The target is the bacterial transcription elongation factor GreB.

Target sequence: MKTTTSSPGPSAPGRPRSSCYITPEGERTLQAELRYLWKVKRPEITRSVSEAAAQGDRSENAEYIYGKKQLREIDRRVRFLDKRLEALTVVHDLPRDQHKVFFGAWVTLQKEPEDNPEGETVEYRLVGPDEADISRGTLSIDAPLARSLLHREVDDEVRVTTPEGILTWRVTGIRYQPA

Starting minibinder sequence: GEYKVVAKQVEASSGYDAYKEDNFHEYMYIIRVYKNGKRKLIANVVIDVYENTVDVDIYDIEFTDVTEEELEESFKLMIEKAEELAKELLEKHQ

A model of the two together, with the target as the first chain:
Amino acid sequence: MKTTTSSPGPSAPGRPRSSCYITPEGERTLQAELRYLWKVKRPEITRSVSEAAAQGDRSENAEYIYGKKQLREIDRRVRFLDKRLEALTVVHDLPRDQHKVFFGAWVTLQKEPEDNPEGETVEYRLVGPDEADISRGTLSIDAPLARSLLHREVDDEVRVTTPEGILTWRVTGIRYQPA
Amino acid sequence: GEYKVVAKQVEASSGYDAYKEDNFHEYMYIIRVYKNGKRKLIANVVIDVYENTVDVDIYDIEFTDVTEEELEESFKLMIEKAEELAKELLEKHQ
């Protein structure tokens, strides 16, 4: 049984929209999470909660209370994933102009010699915000560095403002094929 | 007979609801309704407080030794208590 009560007032301004692009791999990962939560984890927790409820006073049963909390967290995540997957655009196609940085590119960057004279090199793949993980070498298309990289070509320089100052990177490679 | 309604808060948390794109505070209560010292109803109530709205979810309603009149009255009182808590919590977070 569910009811909703609201107070009158203006709607809060919405958050800036995040990009709705995702790689095919990223979409498959979100779909797998949705299936796991709905078909495996939620039924398991529901069963555990039912067993805990049968064992006496609910207000003193930590397993019942915690299990109910987990179910609500799962339902929030499922509701979000279901809506988000419908709104996402899966980018299957490679760009026509592969000499420029677009979504899905692996971009090799080198710091300028003065700030890092041995030429520190990193590689990021530009992906959607829903799949990005910088620890695995993927960078959200919404990130400041990624926004600065869009449409750039090899030998272009980009500057990114950080709390510690301006970092300058040079694009040294662009590819659209896995290595 | 005399009815008494008791609500006990058993959990509170907060988070961000990505579907609603809003922050929330969540409160879980156990509501009990007694008549003449005997428990007639127990329910689990979860109240989610968003910026301008409150969602009330009621679960696992159990009646004990109730007549038809006792069932209706204890259910009504439980609903009224849940709505009272929701209103108070929404105002607290305004």

All structures and binding outcomes here are computer predictions, not measurements.

## Variant 1

Problem: Would dropping the variant with D55N and D57L mean missing a better binder?

Solution: No, predicted binding falls far below that of the starting design, which remains the reference. There, binder Asp55 hydrogen-bonds to target Thr4, while binder Asp57 lies against target Lys2 and forms a salt bridge with Arg72. The variant cannot be placed reliably on GreB. Lost negative charge may be responsible, but the swaps cannot be judged separately.

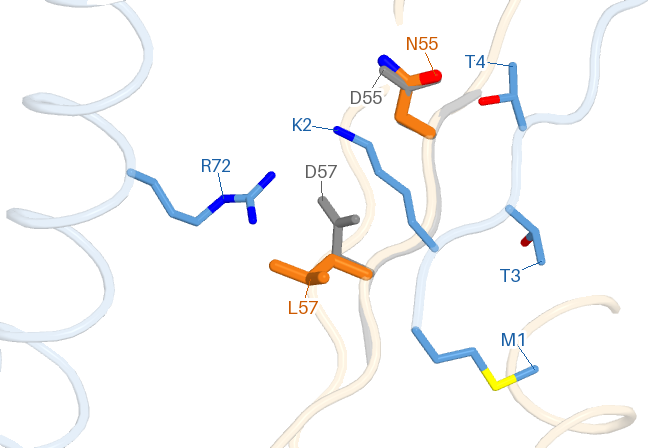
D55N and D57L laid onto the starting pose near target Met1 to Thr4 and Arg72, with old side chains gray, new ones orange and target residues blue. Here and below, any dashes link polar atoms that lie close in one sampled model; the description keeps to bonds found in a majority of the models.

## Variant 2

Problem: What do N44F and D48W do to complex formation?

Solution: It is predicted to be strongly disfavoured. In the reference, binder Asn44 hydrogen-bonds to target Tyr64, and binder Asp48 pairs with target Arg72 and Arg76. With large aromatics at these third-strand positions, no dependable complex emerges, perhaps because they fit poorly among polar partners.

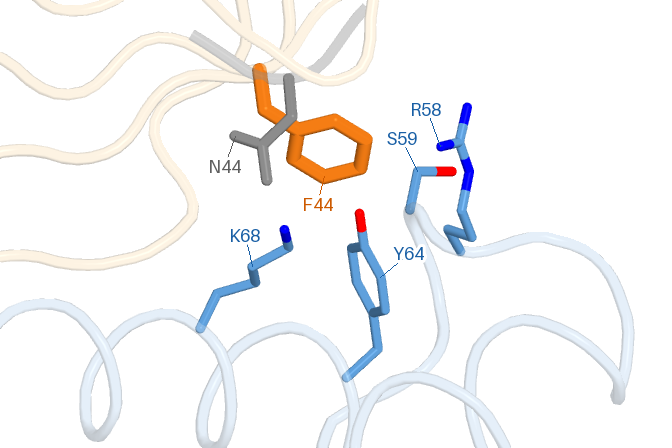
N44F beside target Arg58, Ser59, Tyr64 and Lys68.

## Variant 3

Problem: Is binding worse or better with K8H and D60W?

Solution: Far worse, the prediction says. Binder Lys8 only grazes the target, but the loop residue Asp60 hydrogen-bonds to target Arg58 and Tyr64 and pairs with Lys68. The variant has no trustworthy binding position. Tryptophan may be too bulky here, though K8H could contribute.

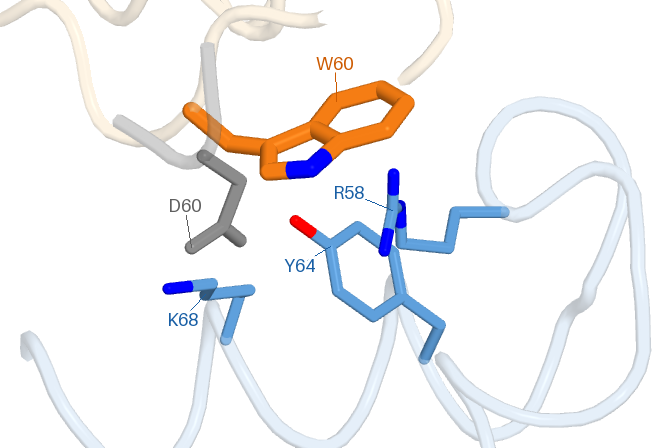
D60W beside target Arg58, Tyr64 and Lys68.

## Variant 4

Problem: After A18I and D55H, does the binder hold GreB more or less avidly?

Solution: Less avidly, as modelled. In the reference, binder Ala18 rests on target Phe80 and binder Asp55 hydrogen-bonds to target Thr4. The variant's placement is too uncertain to show new contacts. A branched side chain might crowd the phenylalanine, or the acid might be missed.

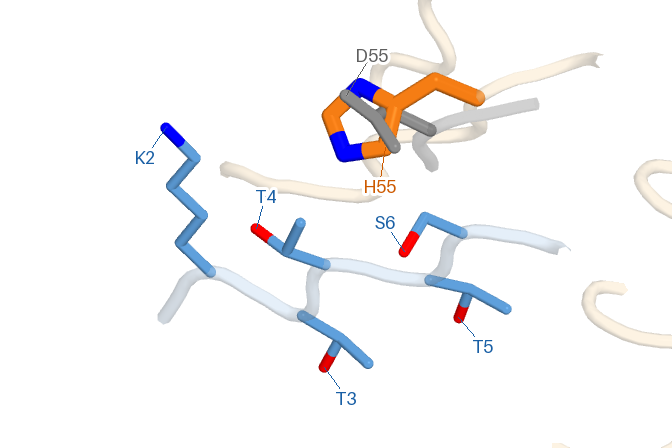
D55H along target residues Lys2 to Ser6.

## Variant 5

Problem: If N44D were left off the panel, would a better binder be missed?

Solution: Yes, it is predicted to bind better and becomes the reference. Binder Asn44 offered only a hydrogen bond to target Tyr64. Aspartate keeps that bond, leans on the ring and adds salt bridges to target Arg58 and Lys68. Binder Met28 also settles against that lysine. The likely advantage is a negative charge placed between basic side chains with almost no change in shape.

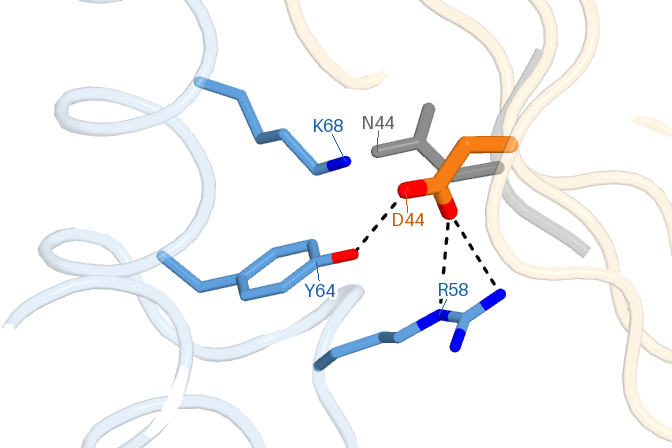
N44D among target Arg58, Tyr64 and Lys68.

## Variant 6

Problem: How is D60H expected to affect complex formation?

Solution: It is predicted to have little effect, so binder Asp60 stays. Histidine gives up the salt bridge to target Lys68 but still hydrogen-bonds to target Arg58 and Tyr64, and it engages the arginine more closely. These changes may offset each other.

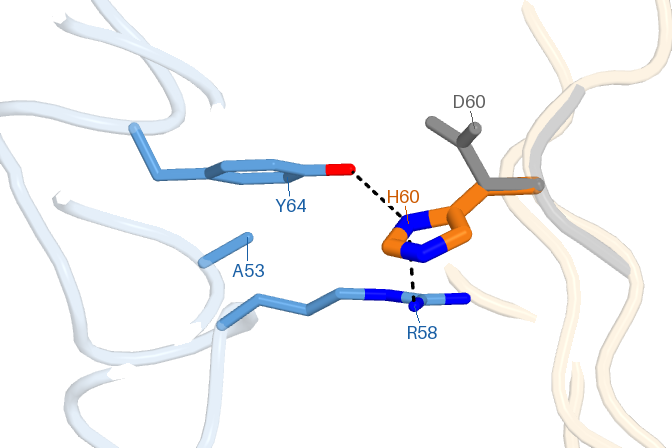
D60H near target Ala53, Arg58 and Tyr64, with the old binder laid onto the new pose.

## Variant 7

Problem: Do S13E and A18T make binding worse or better?

Solution: Predicted binding is much worse. Binder Ser13 hardly reached target Lys69; glutamate pairs with it but also approaches the like-charged target Glu73. Binder Thr18 still rests on target Phe80, while binder Asp48 and Asp57 lose their bridges to target Arg72. Repulsion may outweigh the new pairing, or branching at position 18 may be unwelcome, as variant 4 also suggests.

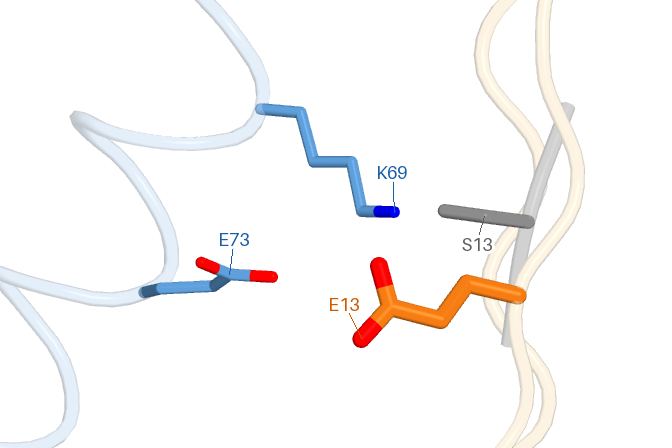
S13E beside target Lys69 and Glu73.

## Variant 8

Problem: With R32Q and D55E, is the target bound more or less avidly?

Solution: More avidly, by prediction, and both swaps join N44D in the reference. Binder Gln32 gives up the arginine's salt bridge to target Asp57 and hydrogen bond to Ser59. Binder Asp55 had no lasting contact in the previous reference, whereas the longer glutamate reaches target Lys2 and Thr4. Binder Glu11 also gains a bridge to target Arg72, and binder Tyr50 a hydrogen bond to target Arg76. Both swaps make the binder more negative, which plausibly suits this basic surface.

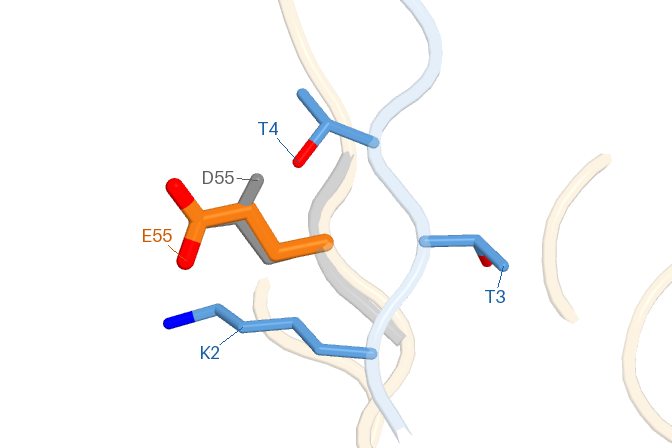
D55E near target Lys2, Thr3 and Thr4, with the old binder laid onto the new pose.

## Variant 9

Problem: Would discarding the variant with E11K and I42T mean losing a better binder?

Solution: No, computed binding declines. Binder Lys11 still lies against target Ile65 and Lys69 but lacks the glutamate's salt bridges to Lys69 and Arg72. Binder Thr42 only brushes target Arg58, which isoleucine pressed against. A positive charge facing basic residues is a likely cost, and the looser packing may add to it.

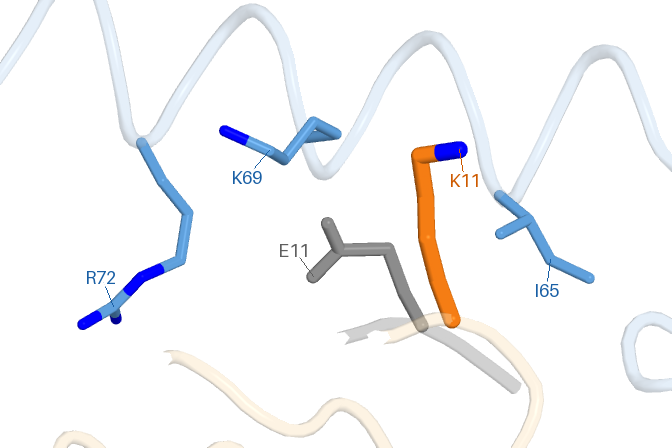
E11K beside target Ile65, Lys69 and Arg72.

## Variant 10

Problem: What happens to complex formation with V54L and Y59E?

Solution: It is predicted to be favoured, and both swaps enter the reference. Binder Tyr59 scarcely met target Arg58 and Lys68, whereas glutamate forms a salt bridge with that lysine. Binder Leu54 loses the valine's packing and backbone hydrogen bond with target Thr5. Elsewhere, binder Lys8 bonds to the backbone of target Ser59, and binder Ile30 meets target Arg58. The new charge pair is a plausible cause, but neither swap is tested alone.

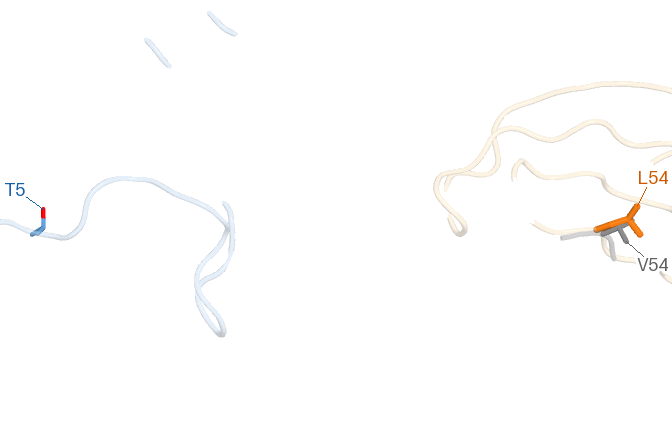
V54L beside target Thr5.

## Variant 11

Problem: Is binding to GreB worse or better with V46P?

Solution: Far worse, as computed. Binder Pro46 touches target Arg72 as valine did, but the binder shifts, separating its Glu11, Tyr19 and Met28 from target Arg72, Arg79 and Lys68, respectively. Proline lacks the backbone hydrogen used in sheet pairing, so it probably distorts the third strand.

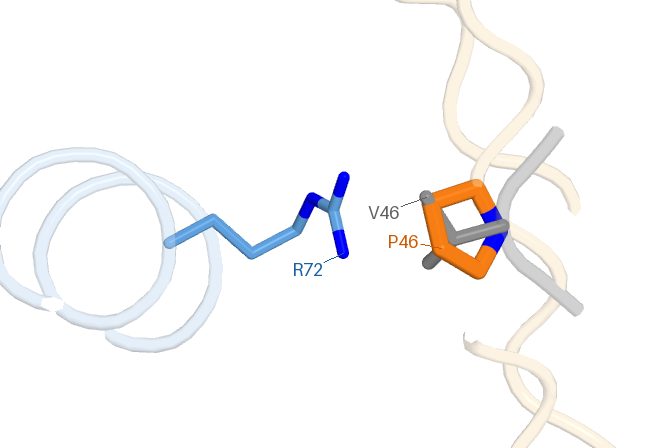
V46P beside target Arg72.

## Variant 12

Problem: After E26D, does the binder bind more or less avidly?

Solution: Apparently neither; predicted binding is about the same, and the reference stands. Binder Asp26 keeps the salt bridges to target Arg72 and Arg76, although the glutamate's packing against Arg72 goes, as does binder Tyr50's bond to target Arg76. Charge seems to matter more than length here.

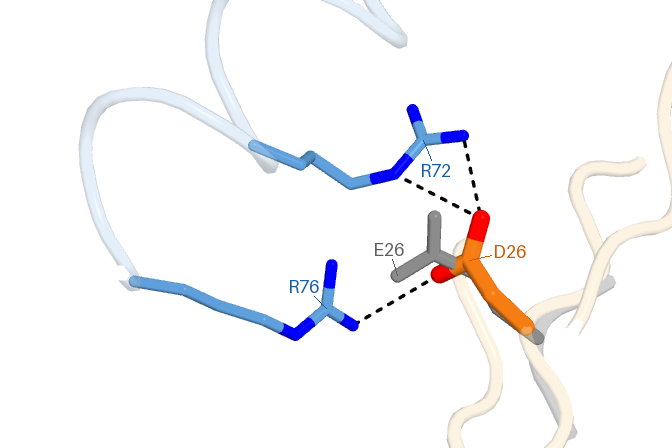
E26D near target Arg72 and Arg76, with the old binder laid onto the new pose.

## Variant 13

Problem: Would the panel lose a better binder without the variant carrying E26W and I30T?

Solution: No, modelled binding drops sharply. Binder Trp26 lies against target Lys69 and Arg72 but cannot replace the glutamate's bridges to Arg72 and Arg76. Binder Thr30 keeps the isoleucine's contact with target Ser59 and loses Arg58. Other binder acids take up target Arg72, apparently without making up the loss. This fits a need for charge at position 26, though I30T may share the blame.

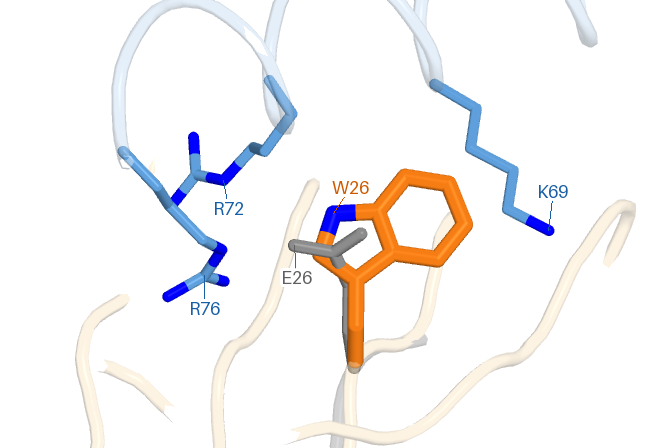
E26W near target Lys69, Arg72 and Arg76, with the old binder laid onto the new pose.

## Variant 14

Problem: What outcome is expected for complex formation with Y19E and D44E?

Solution: It is predicted to be disfavoured. Binder Tyr19 lay across target Arg79, Phe80 and Lys83; glutamate pairs with the basic residues but offers Phe80 no ring. Binder Glu44 keeps target Tyr64 and Lys68 while trading the aspartate's bridge to Arg58 for one to Arg72. Either the lost aromatic surface or the redirected acid could explain the decline.

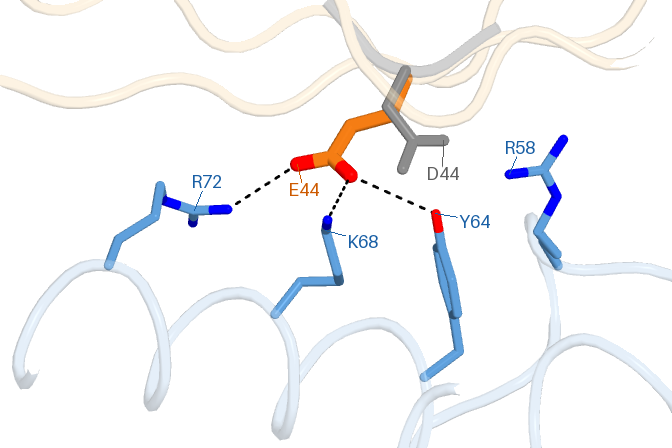
D44E among target Arg58, Tyr64, Lys68 and Arg72.

## Variant 15

Problem: With E11Y and D60E, is binding worse or better?

Solution: Neither; the prediction is roughly unchanged, and the swaps are not kept. Binder Tyr11 preserves the packing against target Ile65 and Lys69 without the salt bridges. Binder Glu60 retains only the backbone hydrogen bond to target Arg58. Meanwhile, binder Asp48, Asp57 and Glu59 gain bridges to target Arg72, which may compensate.

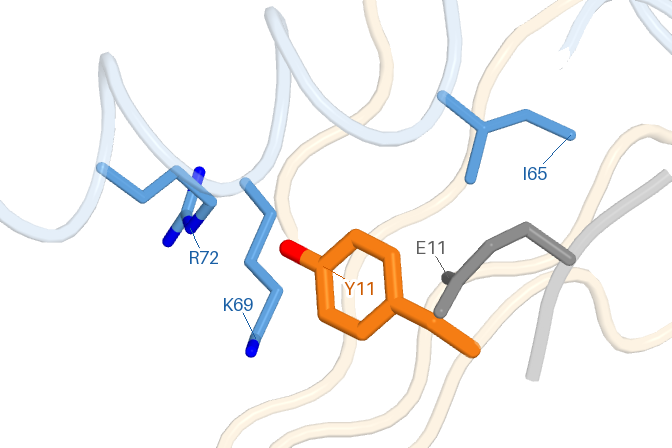
E11Y beside target Ile65, Lys69 and Arg72.

## Variant 16

Problem: Does D17E make the binder hold its target more or less avidly?

Solution: Much less avidly, according to the prediction. Binder Asp17 pairs with target Arg76, but glutamate finds no stable partner. The binder moves, its Ala18 leaving target Phe80 and its Glu11 leaving target Ile65 and Arg72. Since the charge is the same, side-chain length appears to be critical here.

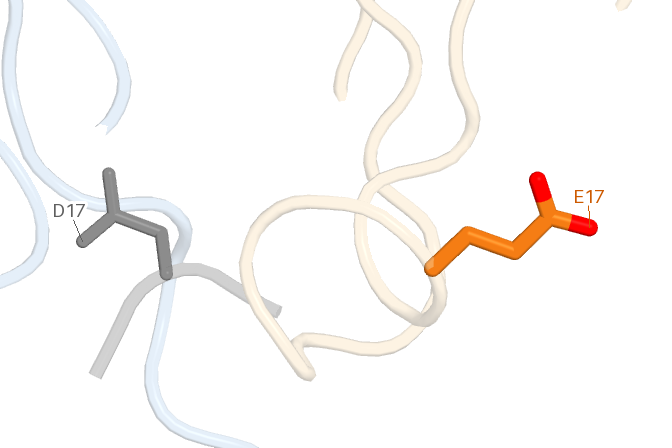
D17E with the old binder laid onto the new pose and no target residue near enough to draw.

## Variant 17

Problem: Would setting aside the variant with V10W and E59W mean overlooking a better binder?

Solution: No, it is expected to bind far worse. Binder Trp10 extends beyond the valine's contact with target Ile65 to Ser59 and Glu60, but neighbouring binder Lys8 and Glu11 lose contacts. Binder Trp59 forfeits the bridge to target Lys68 and merely skims the surface. Crowding along the first strand, the missing acid or both may be responsible.

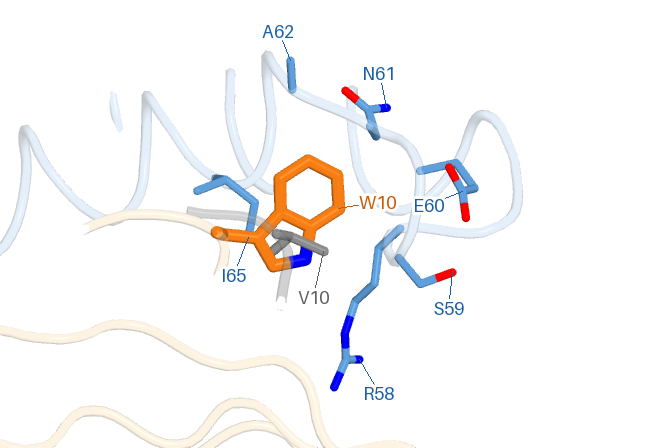
V10W beside target residues Arg58 to Ala62 and Ile65.

## Variant 18

Problem: How do F24E and Y50W affect complex formation?

Solution: It is predicted to be heavily disfavoured. In the reference, binder Phe24 lies against target Arg76, and binder Tyr50 hydrogen-bonds to the same arginine. Binder Glu24 substitutes a salt bridge, while Trp50 makes no lasting contact. This arginine already has acidic partners, so another may be worth less than the ring and hydroxyl it loses.

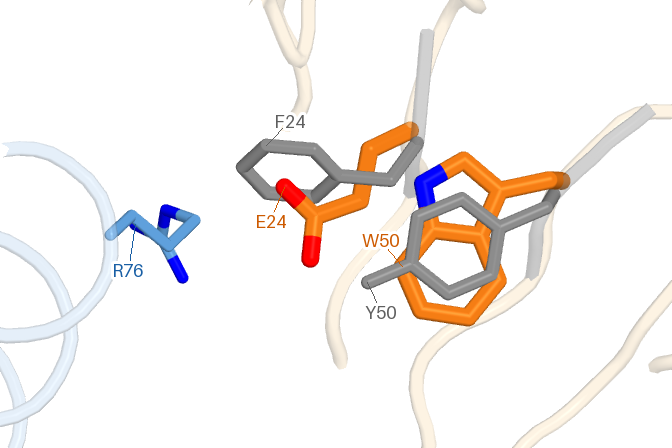
F24E and Y50W near target Arg76, with the old binder laid onto the new pose.

## What the predictions favour

The best design is variant 10, which carries R32Q, N44D, V54L, D55E and Y59E. It is predicted to bind far better than the start, with a confidently modelled interface.

Final sequence: GEYKVVAKQVEASSGYDAYKEDNFHEYMYIIQVYKNGKRKLIADVVIDVYENTLEVDIEDIEFTDVTEEELEESFKLMIEKAEELAKELLEKHQ

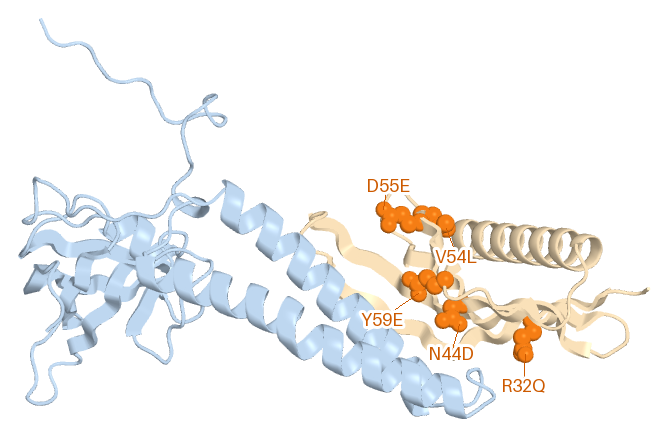
The final complex, with the target pale blue, the binder pale orange and side chains that differ from the start as orange spheres.

The predictions favour an acidic sheet facing GreB's basic helical surface and adjoining loop. Binder Asp44, Glu59, Asp60 and Glu62 serve the patch formed by target Arg58, Tyr64 and Lys68, with Asp44 the only improvement shown in isolation. Binder Glu11, Asp17, Glu26 and Asp48 serve the stretch of target Lys69, Arg72 and Arg76. Reach matters unevenly: binder position 17 favours aspartate, position 26 accepts either acid, and position 60 tolerates histidine.

The favoured design also keeps nonpolar contacts among the charges, with binder Ala18 and Tyr19 against target Phe80, binder Phe24 against target Arg76, and binder Ile30 and Ile42 against target Arg58.

The predictions argue against proline at binder position 46. Less certainly, because these swaps come in pairs, they also discourage lysine at 11, an acid near target Glu73, acids replacing the rings at binder positions 19 and 24, and tryptophan in place of interface acids.